# A minibinder for 2-iminobutanoate/2-iminopropanoate deaminase

Target deaminase: MSAVIRKIIHTAAAPAAIGPYSQAVLVDRTVYVSGQIGLDAASGQLVAGGVLPQTKQALMNMGEILKAAGCGYENVVKTTVLLTDINEFNNVNDVYKQFFSSNPPARAAYQVSALPKGALVEIEAVAVLGPFTEAS

Starting binder, 65 residues: SRAERFRRFIRRVARRLKREGYMPGTVAMRVYRILNELAKRMSQEEADELYAVAFEVLDEELARQ

Modelled complex:
């Protein structure tokens, strides 16, 4: 049985891991991206302005990690959106659609009691390195 | 107006990135990265307007389908 190839993904362009996790792990062609919140990578602080700016920044952070893994938003096949207030989901969607426009990933979204650092939104992703052949 | 100048600038950047072949999500990310740098040199009020305009322009430029 051949060994599975695993690569720990790291970039200074996204918030540093502040606990026992990696920003992403690549296993063969599948990238598992840790949940991202709206932290500014340089300061480590949540961006101001509520759920819209936090969603934008979380997705930018995800994009930097995807780039470090050798892919982009178009490689994402699954997301999970965690919110502290499900009534904000339409507002999150307004930002989210700018990053995931055609062939969007499969998605779960749900409310949680709290998120790290008091974040309003957290988004995790699974991506697959391409290129894809699209079945029709 | 300032909003019109922001709109023209953001639209020009987004369209250039699309012509360079970047996928829509990466266009959004790259535009916001540029705006984050510009916002460091702005008052909070000016930066808020920049981002509000950016949201509108990107929604238009990256429209689904």
């Amino acid at each position: 049985m051949s060994a599975v190839i695993r690569k720990i993904i790291h970039t200074a362009a996204a918030p540093a891991a502040i606990g026992p996790y990696s920003q992403a792990v690549l296993v063969d062609r599948t990238v598992y991206v840790s949940g991202q919140i709206g932290l500014d990578a340089a300061s480590g602080q949540l961006v101001a302005g509520g759920v819209l700016p936090q969603t934008k920044q979380a997705l930018m952070n995800m994009g930097e990690i995807l780039k470090a893994a050798g892919c982009g938003y178009e490689n994402v096949v699954k997301t999970t959106v965690l919110l502290t207030d499900i009534n904000e989901f339409n507002n999150v969607n307004d930002v989210y659609k700018q990053f995931f426009s055609s062939n969007p990933p499969a998605r779960a979204a749900y409310q949680v009691s709290a998120l790290p650092k008091g974040a309003l939104v957290e988004i995790e992703a699974v991506a697959v390195l391409g290129p894809f052949t699209e079945a029709s | 107006s300032r909003a019109e100048r922001f709109r023209r600038f953001i639209r020009r950047v987004a369209r250039r990135l699309k012509r360079e072949g970047y996928m829509p999500g990466t266009v959004a990310m790259r535009v916001y990265r540029i705006l984050n740098e510009l916002a460091k040199r702005m008052s909070q009020e000016e930066a808020d307007e920049l981002y509000a305009v950016a949201f509108e322009v990107l929604d238009e430029e990256l429209a689904r389908q």

The site on the target is mostly helical. M60, G63, Y73, V95 and F99 offer a largely nonpolar surface, accompanied by the polar Q98 and the charged K56, E64, K67, E74, D94 and K97. A neighbouring loop holds S101 and S102.

The starting binder meets this surface with A28, M29, Y32, R33 and N36 of helix 2, F55 and D59 of helix 3, and the loop residue M23. Each variant is made from the best design so far, called the current lead, and compared with it. All structures here are predicted, and every statement about binding comes from scoring their interfaces rather than from experiment.

## M23K

The binder's M23 lies in the loop before helix 2 and rests against target E74. Replacing it with lysine leaves predicted binding about the same, and the starting design remains the current lead.

The lysine also lies against E74 but forms no salt bridge, while the binder's R30 now comes near the like charge of target K67. Placing opposite charges side by side does not ensure that they pair.

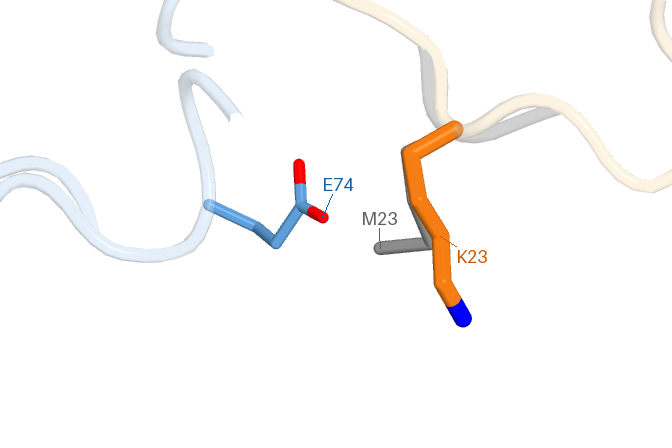
M23K beside target E74, with the old side chain in gray, the new one in orange and target residues in blue. Here and below, any dashes link polar atoms that lie close in one sampled model; the text counts only contacts that most of the models share.

## N36Y

On helix 2, the binder's N36 makes a hydrogen bond to target K56. A variant with tyrosine here scores level with the current lead and is set aside.

The tyrosine gives up K56 and reaches target D40, which it both touches and hydrogen-bonds. One interaction appears to have been traded for another of similar worth.

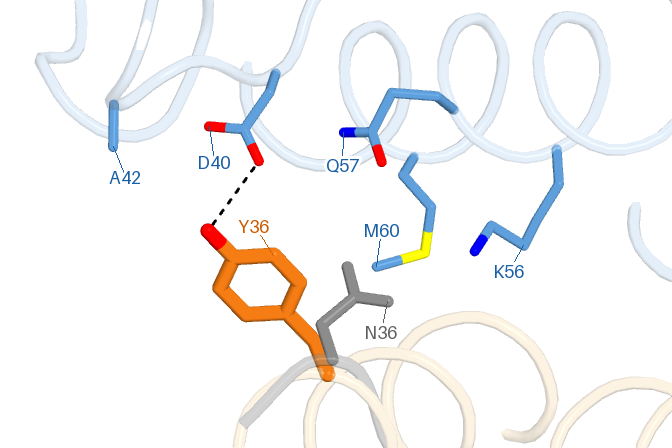
N36Y with target D40, A42, K56, Q57 and M60.

## F55L

F55, on binder helix 3, sits against target D94, V95 and Q98 and has a backbone hydrogen bond with Q98. The change to leucine brings a predicted gain and is carried forward.

Leucine keeps the contacts with D94 and V95 and the hydrogen bond, but no longer packs against Q98. No new contact explains the gain. Possibly the smaller side chain fits this stretch of target helix more easily than a rigid ring.

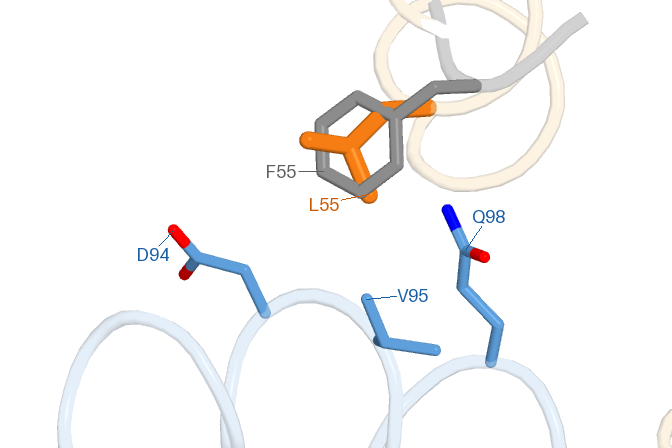
F55L with target D94, V95 and Q98.

## N36D

In the current lead, the binder's N36 hydrogen-bonds to target K56 and Q57. With aspartate in its place, the design is predicted to bind better and takes over as the current lead.

D36 forms a salt bridge with K56, and the bond to Q57 disappears. Aspartate has nearly the shape of asparagine, so it probably adds attraction to the lysine while needing little rearrangement.

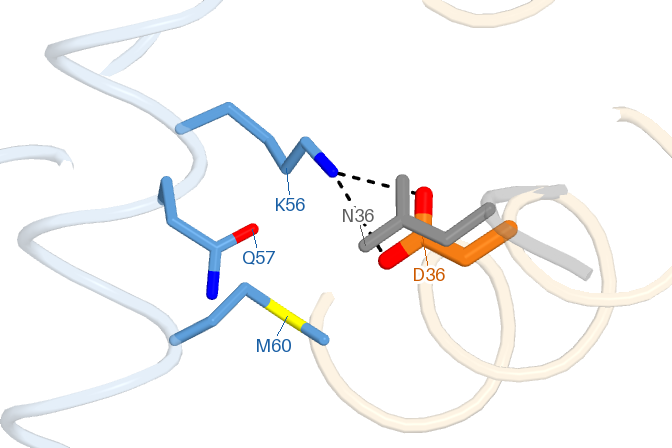
N36D with target K56, Q57 and M60.

## G25F

G25, near the start of binder helix 2, only grazes target Y73, Q98 and F99. Introducing phenylalanine causes a large predicted loss, and glycine stays.

The variant cannot be placed on the target with confidence, so its contacts cannot be interpreted. A plausible reason is that the helix passes too close to the target here to admit a ring without shifting.

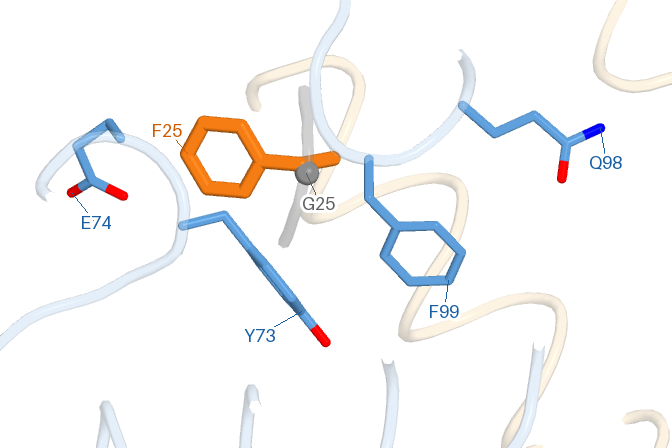
G25F with target Y73, E74, Q98 and F99.

## M29D

The binder's M29 extends from helix 2 across target M60, G63 and Y73. Aspartate makes little difference to the score and is not adopted.

D29 touches Y73 and hydrogen-bonds to it. Meanwhile the binder's R33 settles against M60 and is no longer close to target K67. These adjustments may offset the lost nonpolar contact, so the tie need not mean that methionine contributes nothing.

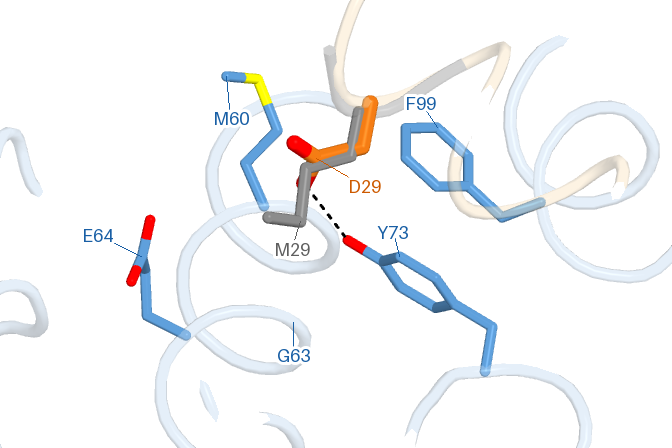
M29D with target M60, G63, E64, Y73 and F99.

## D59W

D59 of binder helix 3 forms a salt bridge with target K97. The tryptophan variant is predicted to bind about as well, leaving the current lead in place.

The indole lies against K97 and target S101. Its broad surface seems to compensate for the lost ion pair, a reminder that lysine offers a hydrocarbon stem as well as a charge.

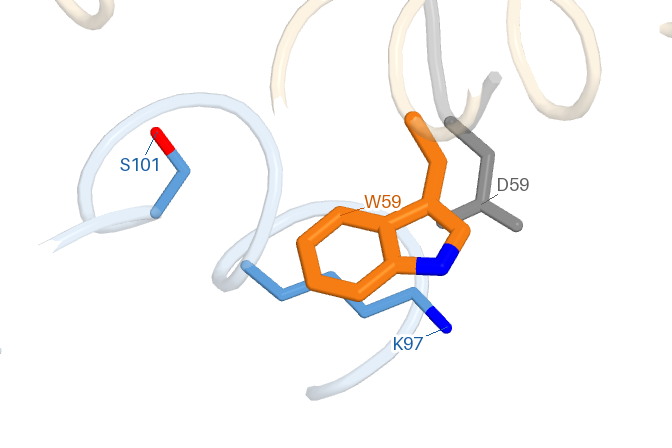
D59W with target K97 and S101.

## T26I

The binder's T26, early in helix 2, makes only glancing contact with target Y73. Changing it to isoleucine is neutral by the score, and threonine is retained.

Isoleucine does rest more fully against Y73, but this extra contact apparently adds too little to matter.

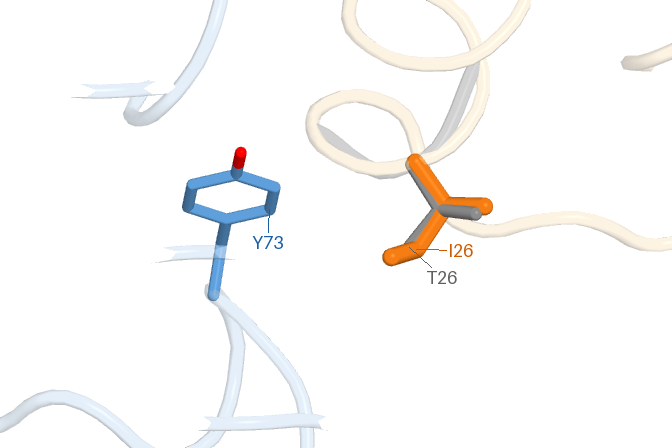
T26I beside target Y73.

## A63V

Near the end of helix 3, the binder's A63 has no consistent contact with the target. The valine variant is superior by the score, so this change joins F55L and N36D in the current lead.

V63 reaches target K97, while the binder's L62 stops packing against Q98. The two added methyl groups probably help by covering part of the lysine's stem, which can leave its charged tip available to binder D59.

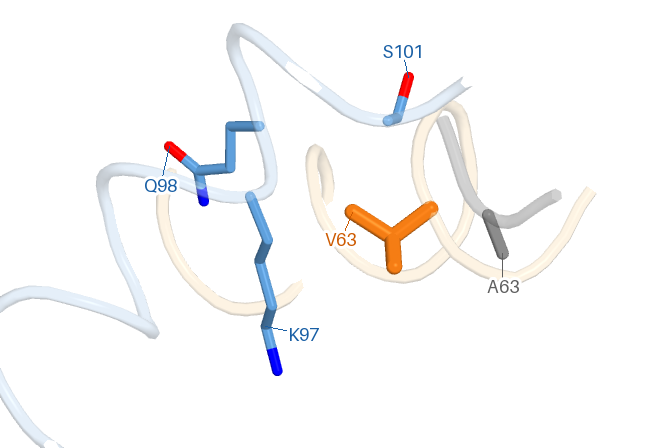
A63V with target K97, Q98 and S101.

## M23H

Histidine now replaces the binder's M23, the loop residue lying against target E74. Predicted binding is essentially unchanged, and methionine stays.

The ring keeps the contact with E74 and adds one with target Y73. As with T26I, touching more of Y73 brings no evident benefit.

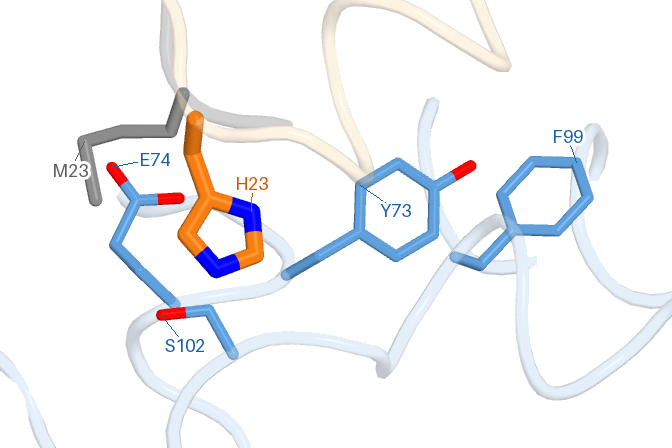
M23H with target Y73, E74, F99 and S102.

## G25F in the presence of V63

Phenylalanine again replaces the binder's G25, which still skims target Y73, Q98 and F99. The variant is predicted to bind far worse than the current lead and is dropped.

This time the model shows the ring against target Y73, E74 and F99, and binder L55 gains a contact with target L52. However, three established contacts vanish: binder M23 with E74, A28 with Q98, and M29 with G63. The ring seems to make room for itself by displacing helix 2, at a cost its own contacts cannot repay.

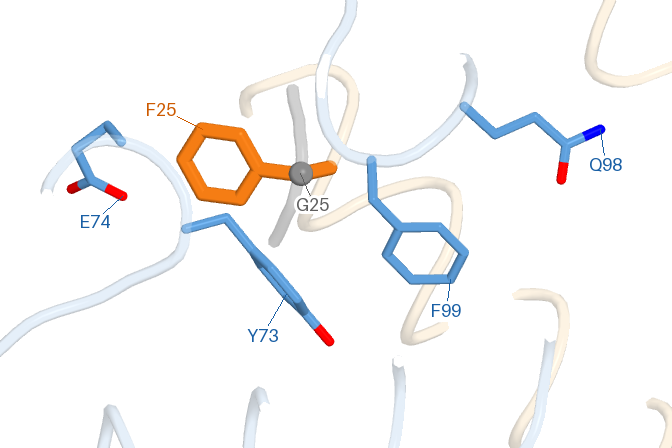
G25F in the V63 design, with target Y73, E74, Q98 and F99.

## R33K

R33 on binder helix 2 forms a salt bridge with target E64 while lying near the positive K67. Lysine gives neither a predicted gain nor a loss, so arginine remains.

K33 preserves both the salt bridge and the proximity to K67, and it also touches target M60. Either cation appears to serve, presumably because the balance of attraction and repulsion is similar.

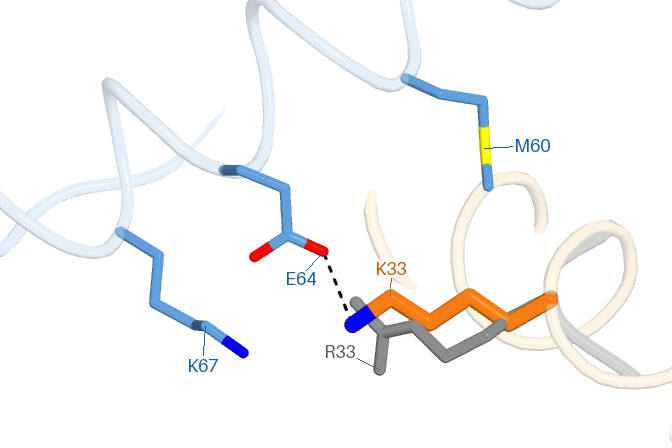
R33K with target M60, E64 and K67.

## L58Q

The binder's L58, in helix 3, leans on target Q98. With glutamine here the design is inferior by the score, and leucine is kept.

Glutamine still touches Q98, and binder Y32 gains packing against it too, so the contacts alone do not explain the loss. One possibility is that the amide gives up water in a sheltered position without gaining a hydrogen bond to the target. A polar target residue need not prefer a polar neighbour.

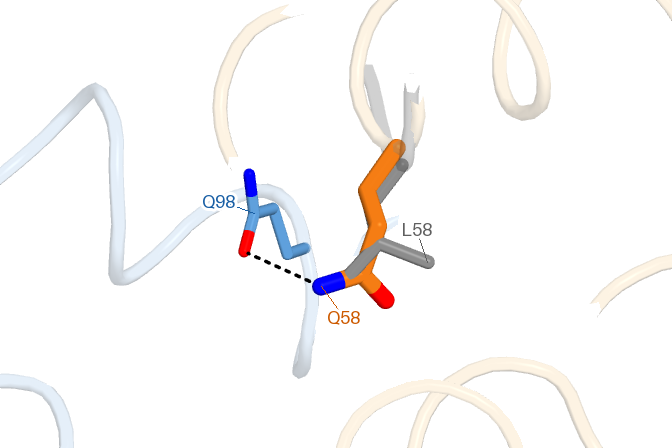
L58Q beside target Q98.

## P24K

P24 begins binder helix 2 and brushes target Q98, S101 and S102. The lysine variant scores much like the current lead and is not taken further.

Lysine makes the same faint contacts. None of these partners is acidic, which may be why the added charge achieves little.

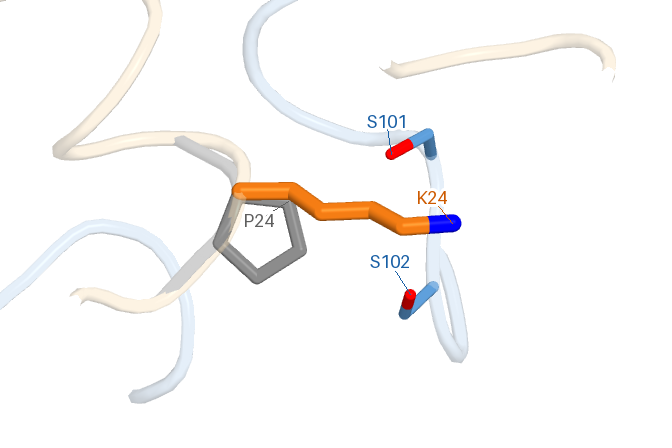
P24K with target S101 and S102.

## T26M

In the current lead, T26 of helix 2 lightly touches target Y73 and E74. Methionine leaves predicted binding where it was, and the change is not kept.

Despite its length, M26 only grazes Y73, although binder M29 picks up a contact with target E64. Together with T26I, this suggests that position 26 has little to gain from a larger nonpolar group.

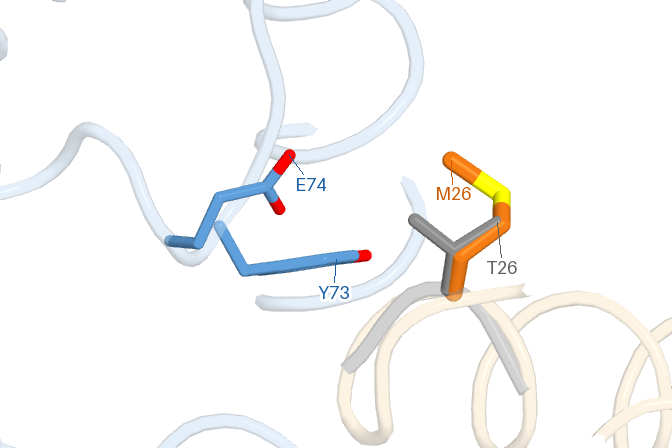
T26M with target Y73 and E74.

## L62I

L62, late in binder helix 3, shares a backbone hydrogen bond with target S101. Its isomer isoleucine is equivalent by the score, and the current lead stands.

I62 lacks that bond and has only slight contact with target Q98 and S101. The bond therefore seems to be worth little, as is common where water can readily substitute.

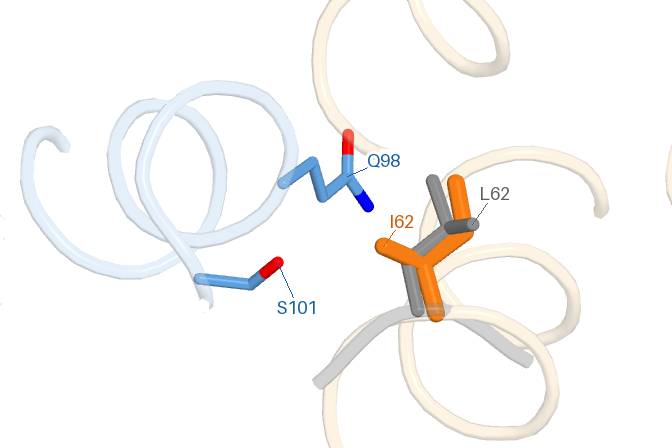
L62I with target Q98 and S101.

## D36E

The binder's D36 pairs with target K56 from helix 2. Lengthening it to glutamate produces a predicted loss, so aspartate stays.

The salt bridge survives, and binder R33 gains contact with target M60 while leaving the vicinity of K67. Nothing in these contacts accounts for the loss. The extra methylene may impose a poorer geometry, or add flexibility that must be surrendered on pairing.

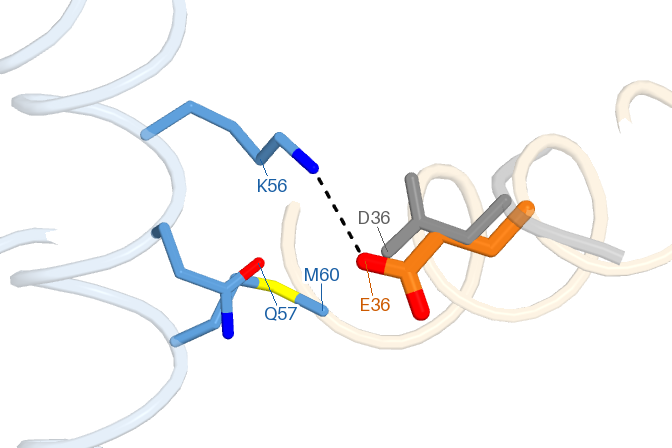
D36E with target K56, Q57 and M60.

## M23S

Serine takes the place of the binder's loop residue M23, next to target E74. The variant is predicted to bind about equally well and is not adopted.

Serine keeps in touch with E74 and adds a hydrogen bond to it. With methionine, lysine, histidine and serine all scoring alike, this position appears broadly tolerant.

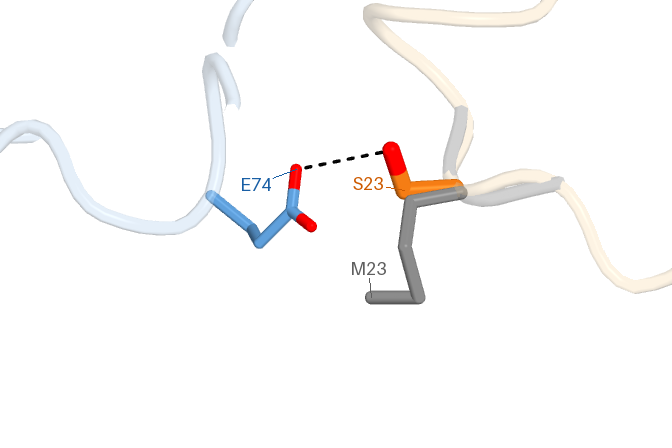
M23S beside target E74.

## A28Y

A28 on binder helix 2 sets its methyl group against target Q98 and F99. The tyrosine variant is far inferior by the score, and alanine is retained.

No reliable bound arrangement emerges for this variant. Alanine probably fills the available space already, so that a phenol ring would hold the helix away from the target.

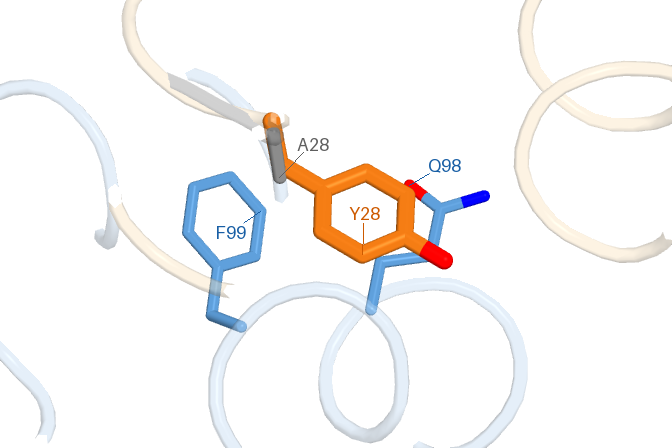
A28Y with target Q98 and F99.

## The design with F55L, N36D and A63V

The best design of the series carries these three changes. It is predicted to bind far better than the start, and its interface is modelled with confidence.

Final sequence: SRAERFRRFIRRVARRLKREGYMPGTVAMRVYRILDELAKRMSQEEADELYAVALEVLDEELVRQ

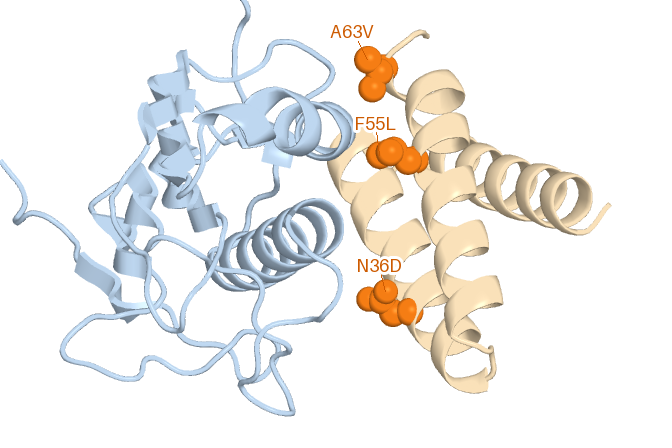
The final complex, with the target in pale blue, the binder in pale orange and the side chains that differ from the start as orange spheres.

## What this target wants from a binder

The predictions favor a close fit of binder helix 2 against the target. A28 meets target Q98 and F99, M29 covers M60, G63 and Y73, and Y32 lies against K56, M60 and F99 while hydrogen-bonding to Q98. The role of Y32 rests on contacts alone, since no variant changes it. Binder positions 25 and 28 are best kept small, as aromatic rings there cause the largest predicted losses.

On helix 3, the favored side chains are aliphatic and moderate in size: leucine over phenylalanine at 55, against target D94 and V95; leucine over glutamine at 58, against Q98; and valine over alanine at 63, against K97.

Among the binder's charged positions, 36 is the most selective of those tested, with aspartate preferred to both asparagine and glutamate opposite target K56. Position 33 accepts arginine or lysine opposite E64, and position 59 can meet K97 through either an ion pair or aromatic packing. The changes tried at binder positions 23, 24, 26, 29 and 62 leave predicted binding about the same, even where they add a contact. Overall, the predictions favor side chains matched to the site in length and shape, and disfavor bulk where the helix already lies close to the target.